The target is a putative glutathione S-transferase from Alphaproteobacteria.

Target sequence: MEVRRLLDWFLVKFNSEVTEYLVTEKIDKRFMPSAAGGGPPDMNAIRAARTNVRYHLQYVGYLIGQRRWLAGNDLTYADLAAAAHLSCVDYLGDVPWDEDEMAKDWYARVKSRPSFRALLADRAPGMPAAAHYADLDF

Starting nanobody, numbered sequentially along the chain like the target: QVQLQESGGGLVQAGGSLRLSCAASGYTEGIIIMGWYRQAPGKEREFVAAINFLGNEHYADSVKGRFTISRDNAKNTVYLQMNSLKPEDTAVYYCAALGLVDRSKGYWGQGTQVTVSS

This is the structural model for those sequences.
Amino acid sequence: MEVRRLLDWFLVKFNSEVTEYLVTEKIDKRFMPSAAGGGPPDMNAIRAARTNVRYHLQYVGYLIGQRRWLAGNDLTYADLAAAAHLSCVDYLGDVPWDEDEMAKDWYARVKSRPSFRALLADRAPGMPAAAHYADLDF
Amino acid sequence: QVQLQESGGGLVQAGGSLRLSCAASGYTEGIIIMGWYRQAPGKEREFVAAINFLGNEHYADSVKGRFTISRDNAKNTVYLQMNSLKPEDTAVYYCAALGLVDRSKGYWGQGTQVTVSS
Repeated sequence: MEVRRLLDWFLVKFNSEVTEYLVTEKIDKRFMPSAAGGGPPDMNAIRAARTNVRYHLQYVGYLIGQRRWLAGNDLTYADLAAAAHLSCVDYLGDVPWDEDEMAKDWYARVKSRPSFRALLADRAPGMPAAAHYADLDF
Repeated sequence: QVQLQESGGGLVQAGGSLRLSCAASGYTEGIIIMGWYRQAPGKEREFVAAINFLGNEHYADSVKGRFTISRDNAKNTVYLQMNSLKPEDTAVYYCAALGLVDRSKGYWGQGTQVTVSS
């Protein structure tokens, strides 16, 4: 129940408010010519996505302030989905980790787990690749 | 360091189909978007299709409805299914990718020839 709610939160809401915007503006537009919709990023879209990242990061920090993992006492796919999306955004340089130490510490814990690496290697639908998990410095 | 290897090109009659593959190897964790460009003799290289790591697909107008890009989640491989082929689709098809290591530069394959006869 809580796992499913949080999965929907990150796979749909976080993706649509953050990940998809930043990936489109910072990556896809660089791959395509202007005639196909490429070109320089829309900085208003990036700023809006960055504002949304902040809200989501605060929500993660709030949950982790009360729980060992996002959905409760155990690591679940809710943690893995959240961390996968945050890893993509972090690769792009857009997660303000210094604004929430609880979320930052949680993220480091998830990245250390073999199950996280296995999930990202599988490239499951709706899960972004872990762009920088090989360069963990937490 | 990423290497891209295309395969699946060949000679086909108009109206036919081909499926191109592009396998990525080396340091592939950071590949974020992969796709295809093509270059016909005497013409500039043009965008064909791309798929990013979220599954979002992009197509040139000239191939929409005829070509489908897809990826194999387990293999770092993208495919271009080309249906209803026309003589004007004749070109060298290049796989391309943007990745983690140097986002200012893309990676390119060696190309595979597609020839559509009338």

All structures and binding changes here are computed, reflecting how a prediction model rates each variant's interface rather than any measurement.

Is predicted binding to the target worse or better with S104->E in the nanobody?

Result: Neither; it is about unchanged. In CDR3, S104 only grazes target R30, whereas the longer, negative glutamate forms a salt bridge with it. The charges match, but an exposed pair may gain little over contact with water. The starting nanobody remains the parent sequence, on which new designs build until one improves on it.

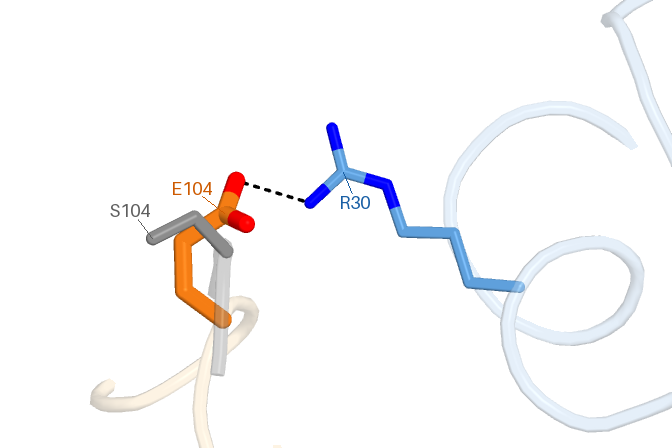
S104->E beside target R30, with the old side chain gray, the new one orange and the target blue. Throughout, dashed lines are the polar contacts of just the one model drawn; the description keeps to bonds found in a majority of the models.

What is the expected outcome of L98->I with L100->N, relative to the parent sequence?

Result: Likely comparable, so neither is kept. In CDR3, isoleucine preserves the hydrophobic contact of position 98 with target F31. The polar N100 still lies against target Y91, though it loses leucine's backbone hydrogen bond to that residue and its contact with target A131. Those interactions appear dispensable.

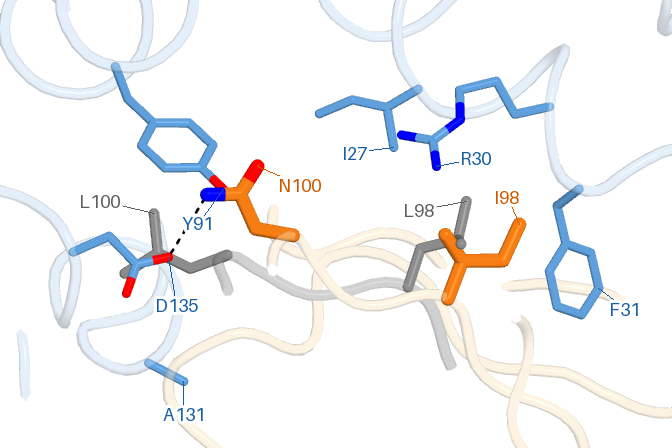
L100->N and L98->I, with target I27, R30, F31, Y91, A131 and D135.

Does the design with I31->T and I33->W lose or gain predicted affinity?

Result: It loses a great deal and is dropped. Both positions are in CDR1, where the nanobody's I31 has no lasting contact but I33 rests against target D28 and F31. The variant cannot be placed reliably on the target. Crowding by the bulky tryptophan is a plausible cause, although the substitutions are not tested separately.

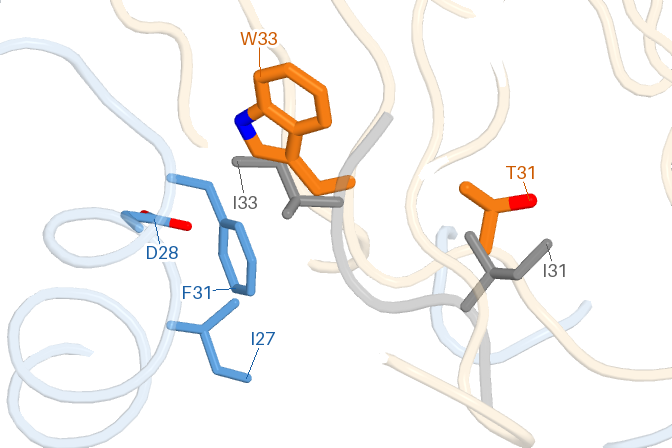
I33->W and I31->T, with target I27, D28 and F31.

What do T28->L and I33->K do to the modelled strength of the complex?

Result: They weaken it severely and are discarded. The nanobody's T28, in CDR1, has a backbone hydrogen bond to target R123, which need not depend on its side chain. Lysine at 33 might seem a partner for target D28, but it also brings a charge next to the nonpolar ring of target F31. That could be the trouble, though no dependable structure emerges to show it.

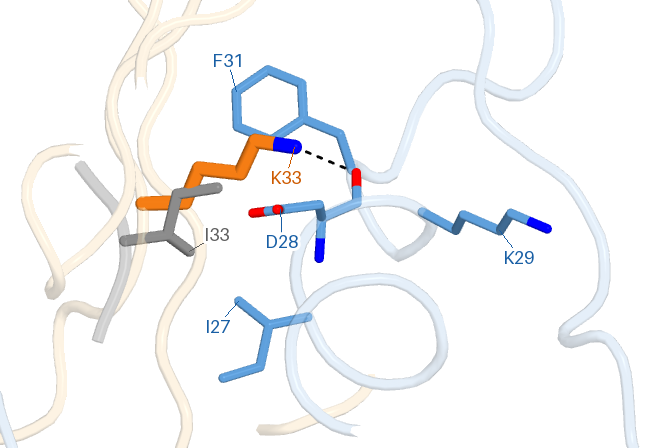
I33->K, with target I27, D28, K29 and F31.

How is the M34->Y design predicted to fare against the target, compared with the parent sequence?

Result: About equally, and it is not adopted. Methionine and tyrosine at this CDR1 position both just brush target F31. The nanobody shifts, its F53 trading target P128 for I27 and its T28 losing the bond to target R123, with no apparent net benefit.

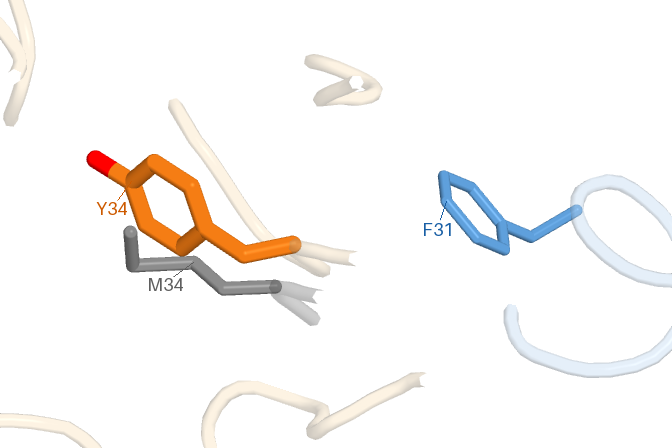
M34->Y beside target F31.

Is the A96->F design likely to gain or lose affinity?

Result: It is predicted to lose heavily, and alanine stays. A96, at the base of CDR3, touches target F31, a ring also surrounded by the nanobody's I33, Y37, F47, A50 and L98. With phenylalanine here, no convincing binding arrangement is found. The small alanine probably leaves room for the target's ring, which a second ring would take away.

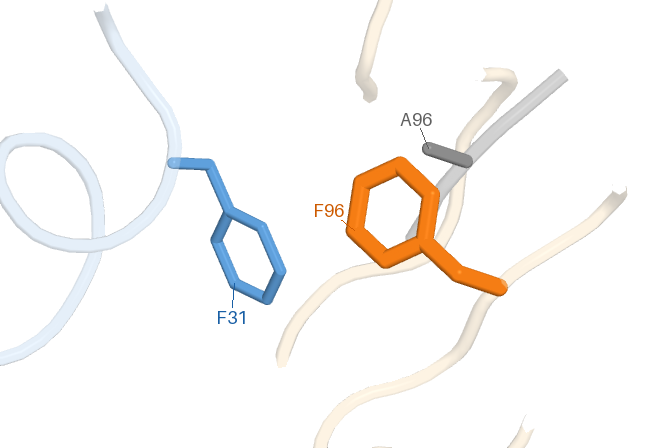
A96->F beside target F31.

Is predicted binding worse or better with F53->L and R103->L?

Result: Better, and this design becomes the parent sequence. In CDR2, leucine at 53 keeps phenylalanine's contacts with target V23 and C88, gives up target P128 and forms a backbone-to-backbone hydrogen bond with target A129. In CDR3, R103 contacts target I27, R30 and Y91, while L103 has no stable partner. The new bond may help, as may removing a positive charge near target R30, but neither substitution can be credited alone.

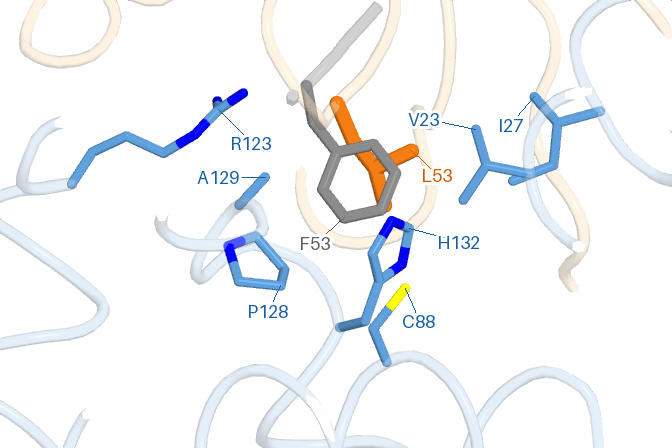
F53->L, with target V23, I27, C88, R123, P128, A129 and H132.

What binding outcome is expected from N52->H with N56->S?

Result: Likely much impaired, with no trustworthy placement on the target, so the parent sequence stands. In CDR2, N52 sits against target V23 and hydrogen bonds to target D28, while N56 only skims target E20. Histidine may be too large or wrongly shaped to replace the amide at 52, which makes it the likelier culprit.

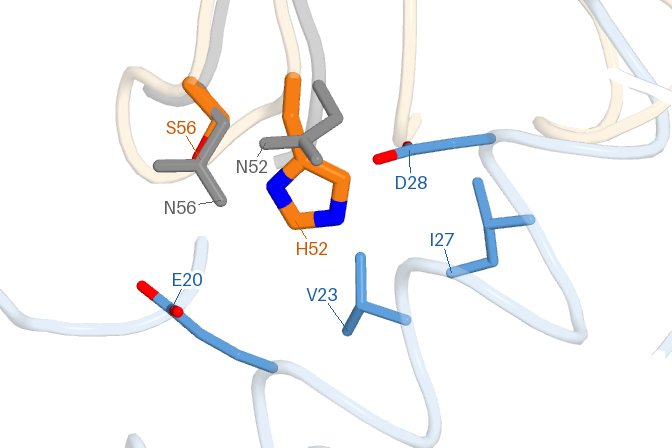
N52->H and N56->S, laid onto the earlier design's pose, with target E20, V23, I27 and D28.

Does the design with Y27->L, E29->R, I31->V and I33->L lose or gain predicted affinity?

Result: It loses affinity and is set aside. Among these CDR1 positions, 27 has no firm contact before or after. Position 29 loses its contact with target A131, as does the more lightly touching 31. L33 retains isoleucine's contacts with target I27, D28 and F31, but the nanobody shifts and framework N73 loses a hydrogen bond to target R123. No single cause stands out.

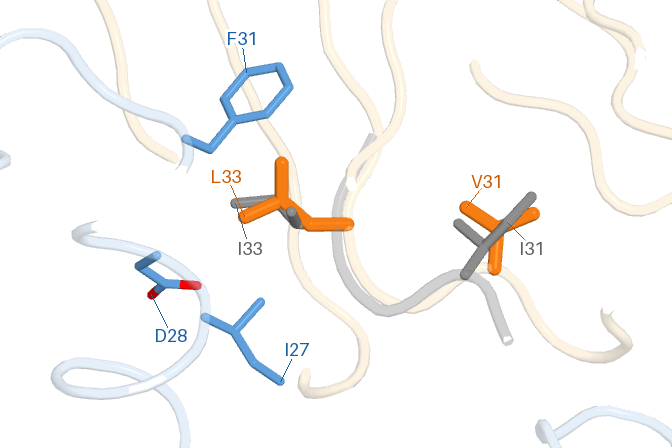
I33->L and I31->V, with the old binder laid onto the new pose, beside target I27, D28 and F31.

What do I32->F, I33->Y, L54->P and L98->W do to the modelled strength of the complex?

Result: They weaken it greatly, and none is retained. In the parent sequence, I32 meets target I27, I33 meets target I27, D28 and F31, L54 covers target T19, E20, V23 and P128, and L98 touches target R30. The variant has no credible bound structure. The added rings may overfill the interface, and proline may distort CDR2.

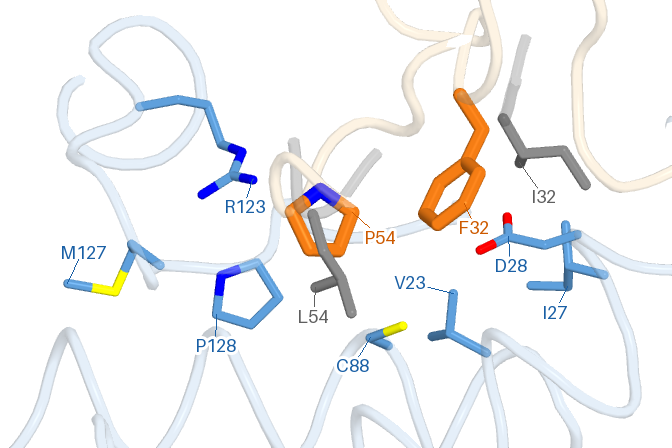
L54->P and I32->F, with target V23, I27, D28, C88, R123, M127 and P128.

How is the design with N52->G and L100->F predicted to fare?

Result: Far worse, with no reliable position on the target, and it is dropped. Glycine removes the side chain that hydrogen bonds to target D28, and phenylalanine adds bulk where L100 meets target Y91. Either could matter, but this second loss involving position 52 suggests that its asparagine is important.

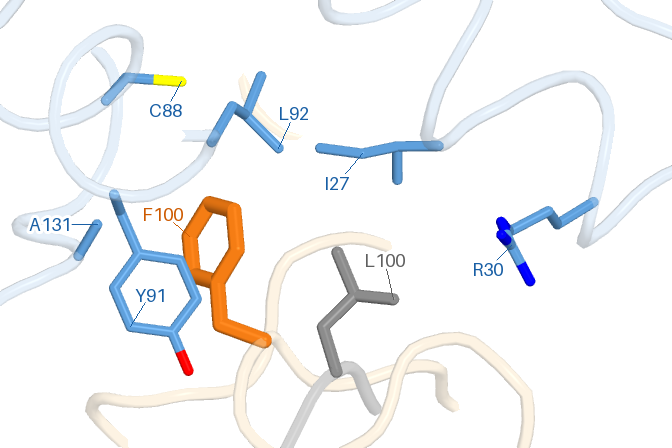
L100->F, with target I27, R30, C88, Y91, L92 and A131.

Is the design with L53->F, H58->Y, V101->G and S104->D likely to gain or lose affinity?

Result: Likely neither; predicted affinity holds and the parent sequence is unchanged. F53 regains target P128 but lacks the backbone bond to target A129. In CDR2, tyrosine reproduces H58's hydrogen bond to target D28 and its contact with target M32. In CDR3, G101 gives up a faint contact with target Y91, and D104 forms a salt bridge with target R30. These exchanges may be small or may cancel.

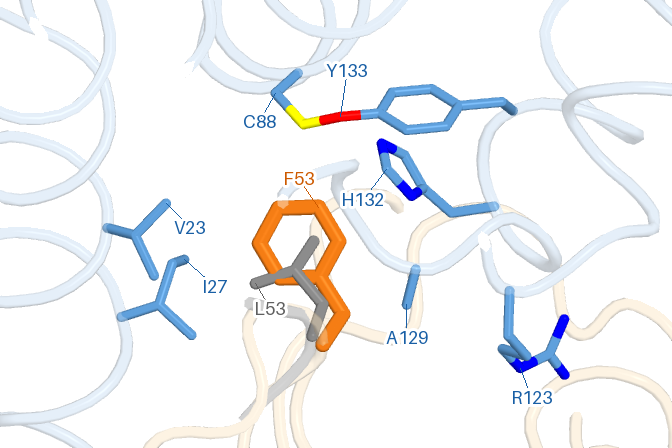
L53->F, with target V23, I27, C88, R123, A129, H132 and Y133.

Is predicted binding worse or better with V101->R and S104->D?

Result: Neither, so both are left out. These CDR3 positions go from glancing contacts to salt bridges, R101 with target D135 and D104 with target R30. As with E104, pairing charges at what seems to be the edge of the interface brings no evident advantage.

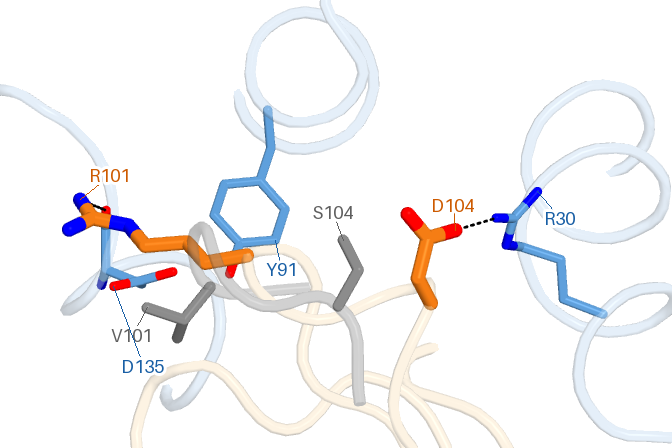
V101->R and S104->D, with target R30, Y91 and D135.

What binding outcome is expected from Y27->F with I33->T?

Result: Likely much impaired, and the design is discarded. Nanobody position 27 stays clear of the target with either ring. The smaller, more polar T33 still touches target F31 but no longer reaches target I27 or D28, and N73 loses its bond to target R123. Reduced hydrophobic coverage at 33 is a reasonable explanation, though an indirect effect of F27 remains possible.

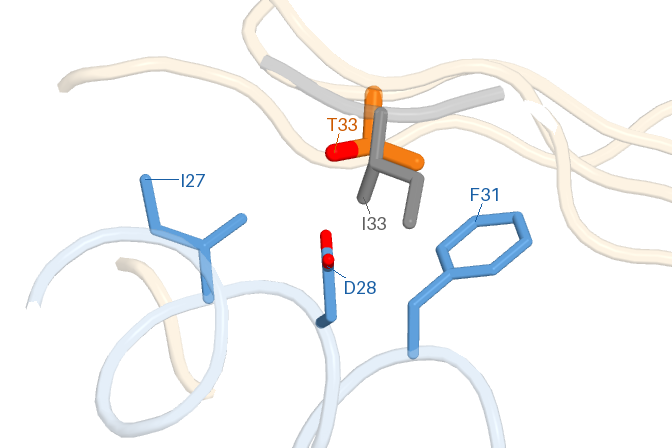
I33->T, with target I27, D28 and F31.

Does the L100->D design lose or gain predicted affinity?

Result: Neither gain nor loss, and leucine stays. L100 lies against target Y91, whereas the short, charged aspartate hardly reaches it. Together with the N100 design, this suggests that a hydrophobic side chain here contributes little.

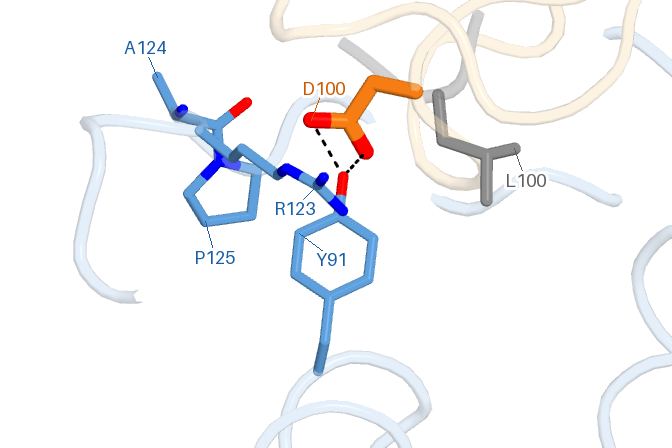
L100->D, with the old binder laid onto the new pose, beside target Y91, R123, A124 and P125.

What does L54->W do to the modelled strength of the complex?

Result: It weakens it and is not kept. Tryptophan at this CDR2 position holds on to target V23 and P128 and exchanges target T19 and E20 for I27 and C88. Meanwhile, the nanobody's I33 loses target I27, L53 loses target V23 and N73 loses its bond to target R123. The large ring seems to win contacts by displacing its neighbours.

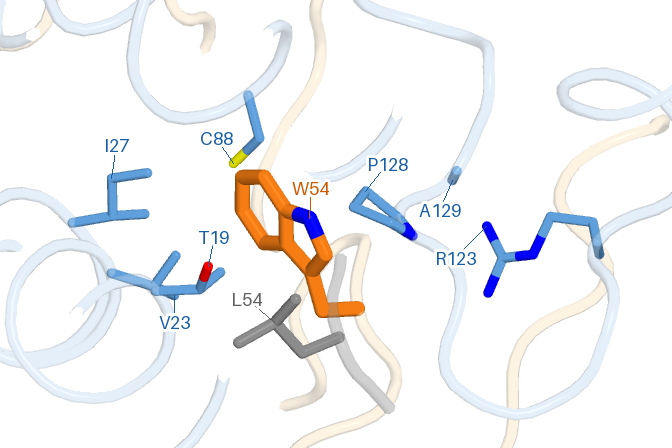
L54->W, with target T19, V23, I27, C88, R123, P128 and A129.

How is the I32->V design predicted to fare against the target?

Result: It fares better and becomes the parent sequence. Valine, one carbon smaller, keeps the contact with target I27 and adds target Y91. Nearby G30 gains a backbone hydrogen bond to target Y91, while N73 lets go of target R123. The trimmed side chain probably lets CDR1 settle closer to the tyrosine.

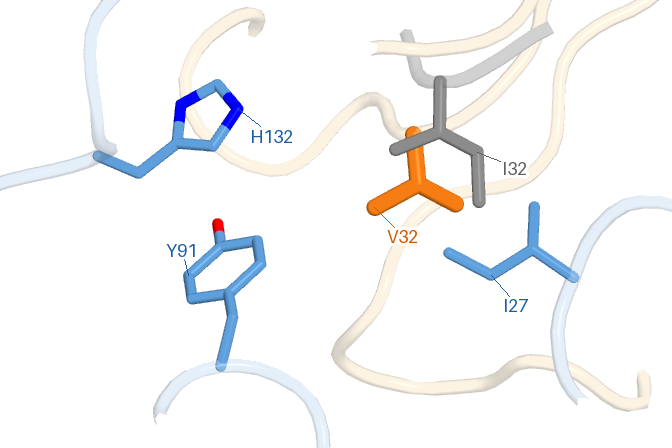
I32->V, with target I27, Y91 and H132.

Is the design with L53->F, G55->A, H58->F and V101->R likely to gain or lose affinity?

Result: It is predicted to gain, and all are kept. F53 retains target V23, leaves C88 to the neighbouring L54 and reaches target Y91, L92 and H132, while its backbone bond moves from target A129 to A131. G55 scarcely meets target R123, but A55 rests on target A129. F58 still contacts target D28 and M32, without histidine's hydrogen bond, and position 101 has no persistent contact before or after. A better fit of CDR2 against the target's A129–H132 loop may explain the gain, though no substitution is isolated.

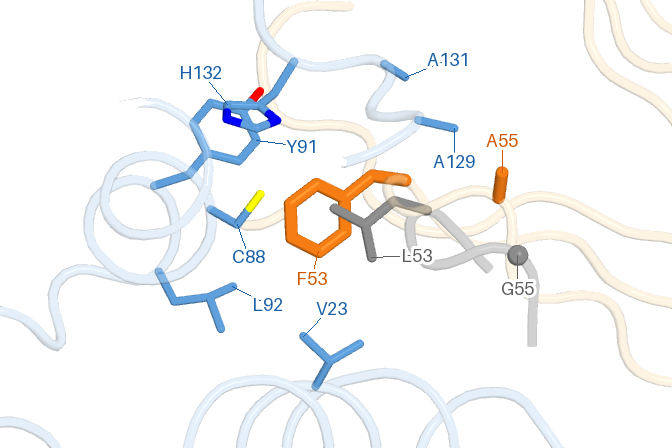
L53->F and G55->A, with target V23, C88, Y91, L92, A129, A131 and H132.

This last design is the best overall, with a confidently modelled interface and far better predicted binding than the start. It carries I32->V, G55->A, H58->F, V101->R and R103->L, with position 53 back to phenylalanine.

Final sequence: QVQLQESGGGLVQAGGSLRLSCAASGYTEGIVIMGWYRQAPGKEREFVAAINFLANEFYADSVKGRFTISRDNAKNTVYLQMNSLKPEDTAVYYCAALGLRDLSKGYWGQGTQVTVSS

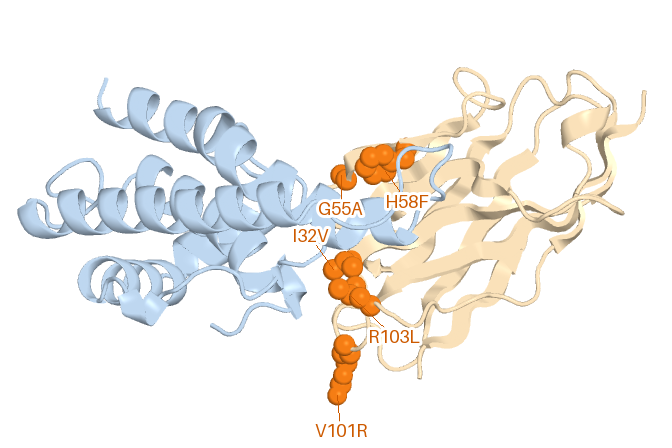
The whole final complex, with the target pale blue, the nanobody pale orange and side chains that differ from the start as orange spheres.

The predictions favor a binder that cradles target F31 in a hydrophobic pocket, here made by I33, Y37, F47, A50, A96 and L98. Position 96 is best left small and 33 as isoleucine, since every design changing 33 does worse, though always alongside other substitutions. Target D28 appears to want the hydrogen bond from N52, while position 58 accepts different aromatic rings, with or without such a bond.

Around target V23, I27, C88 and Y91, the predictions favor closely fitting nonpolar side chains: valine at 32, phenylalanine or leucine at 53 depending on its neighbours, and leucine at 54. In the final model, A55 touches the target's loop and L103 lies against target I27 and R30, though their separate contributions are unknown. Salt bridges from 101 and 104 bring no predicted gain, and 100 tolerates small polar residues. The changes to avoid are large rings at 54 and 96, and probably any replacement of I33 or N52.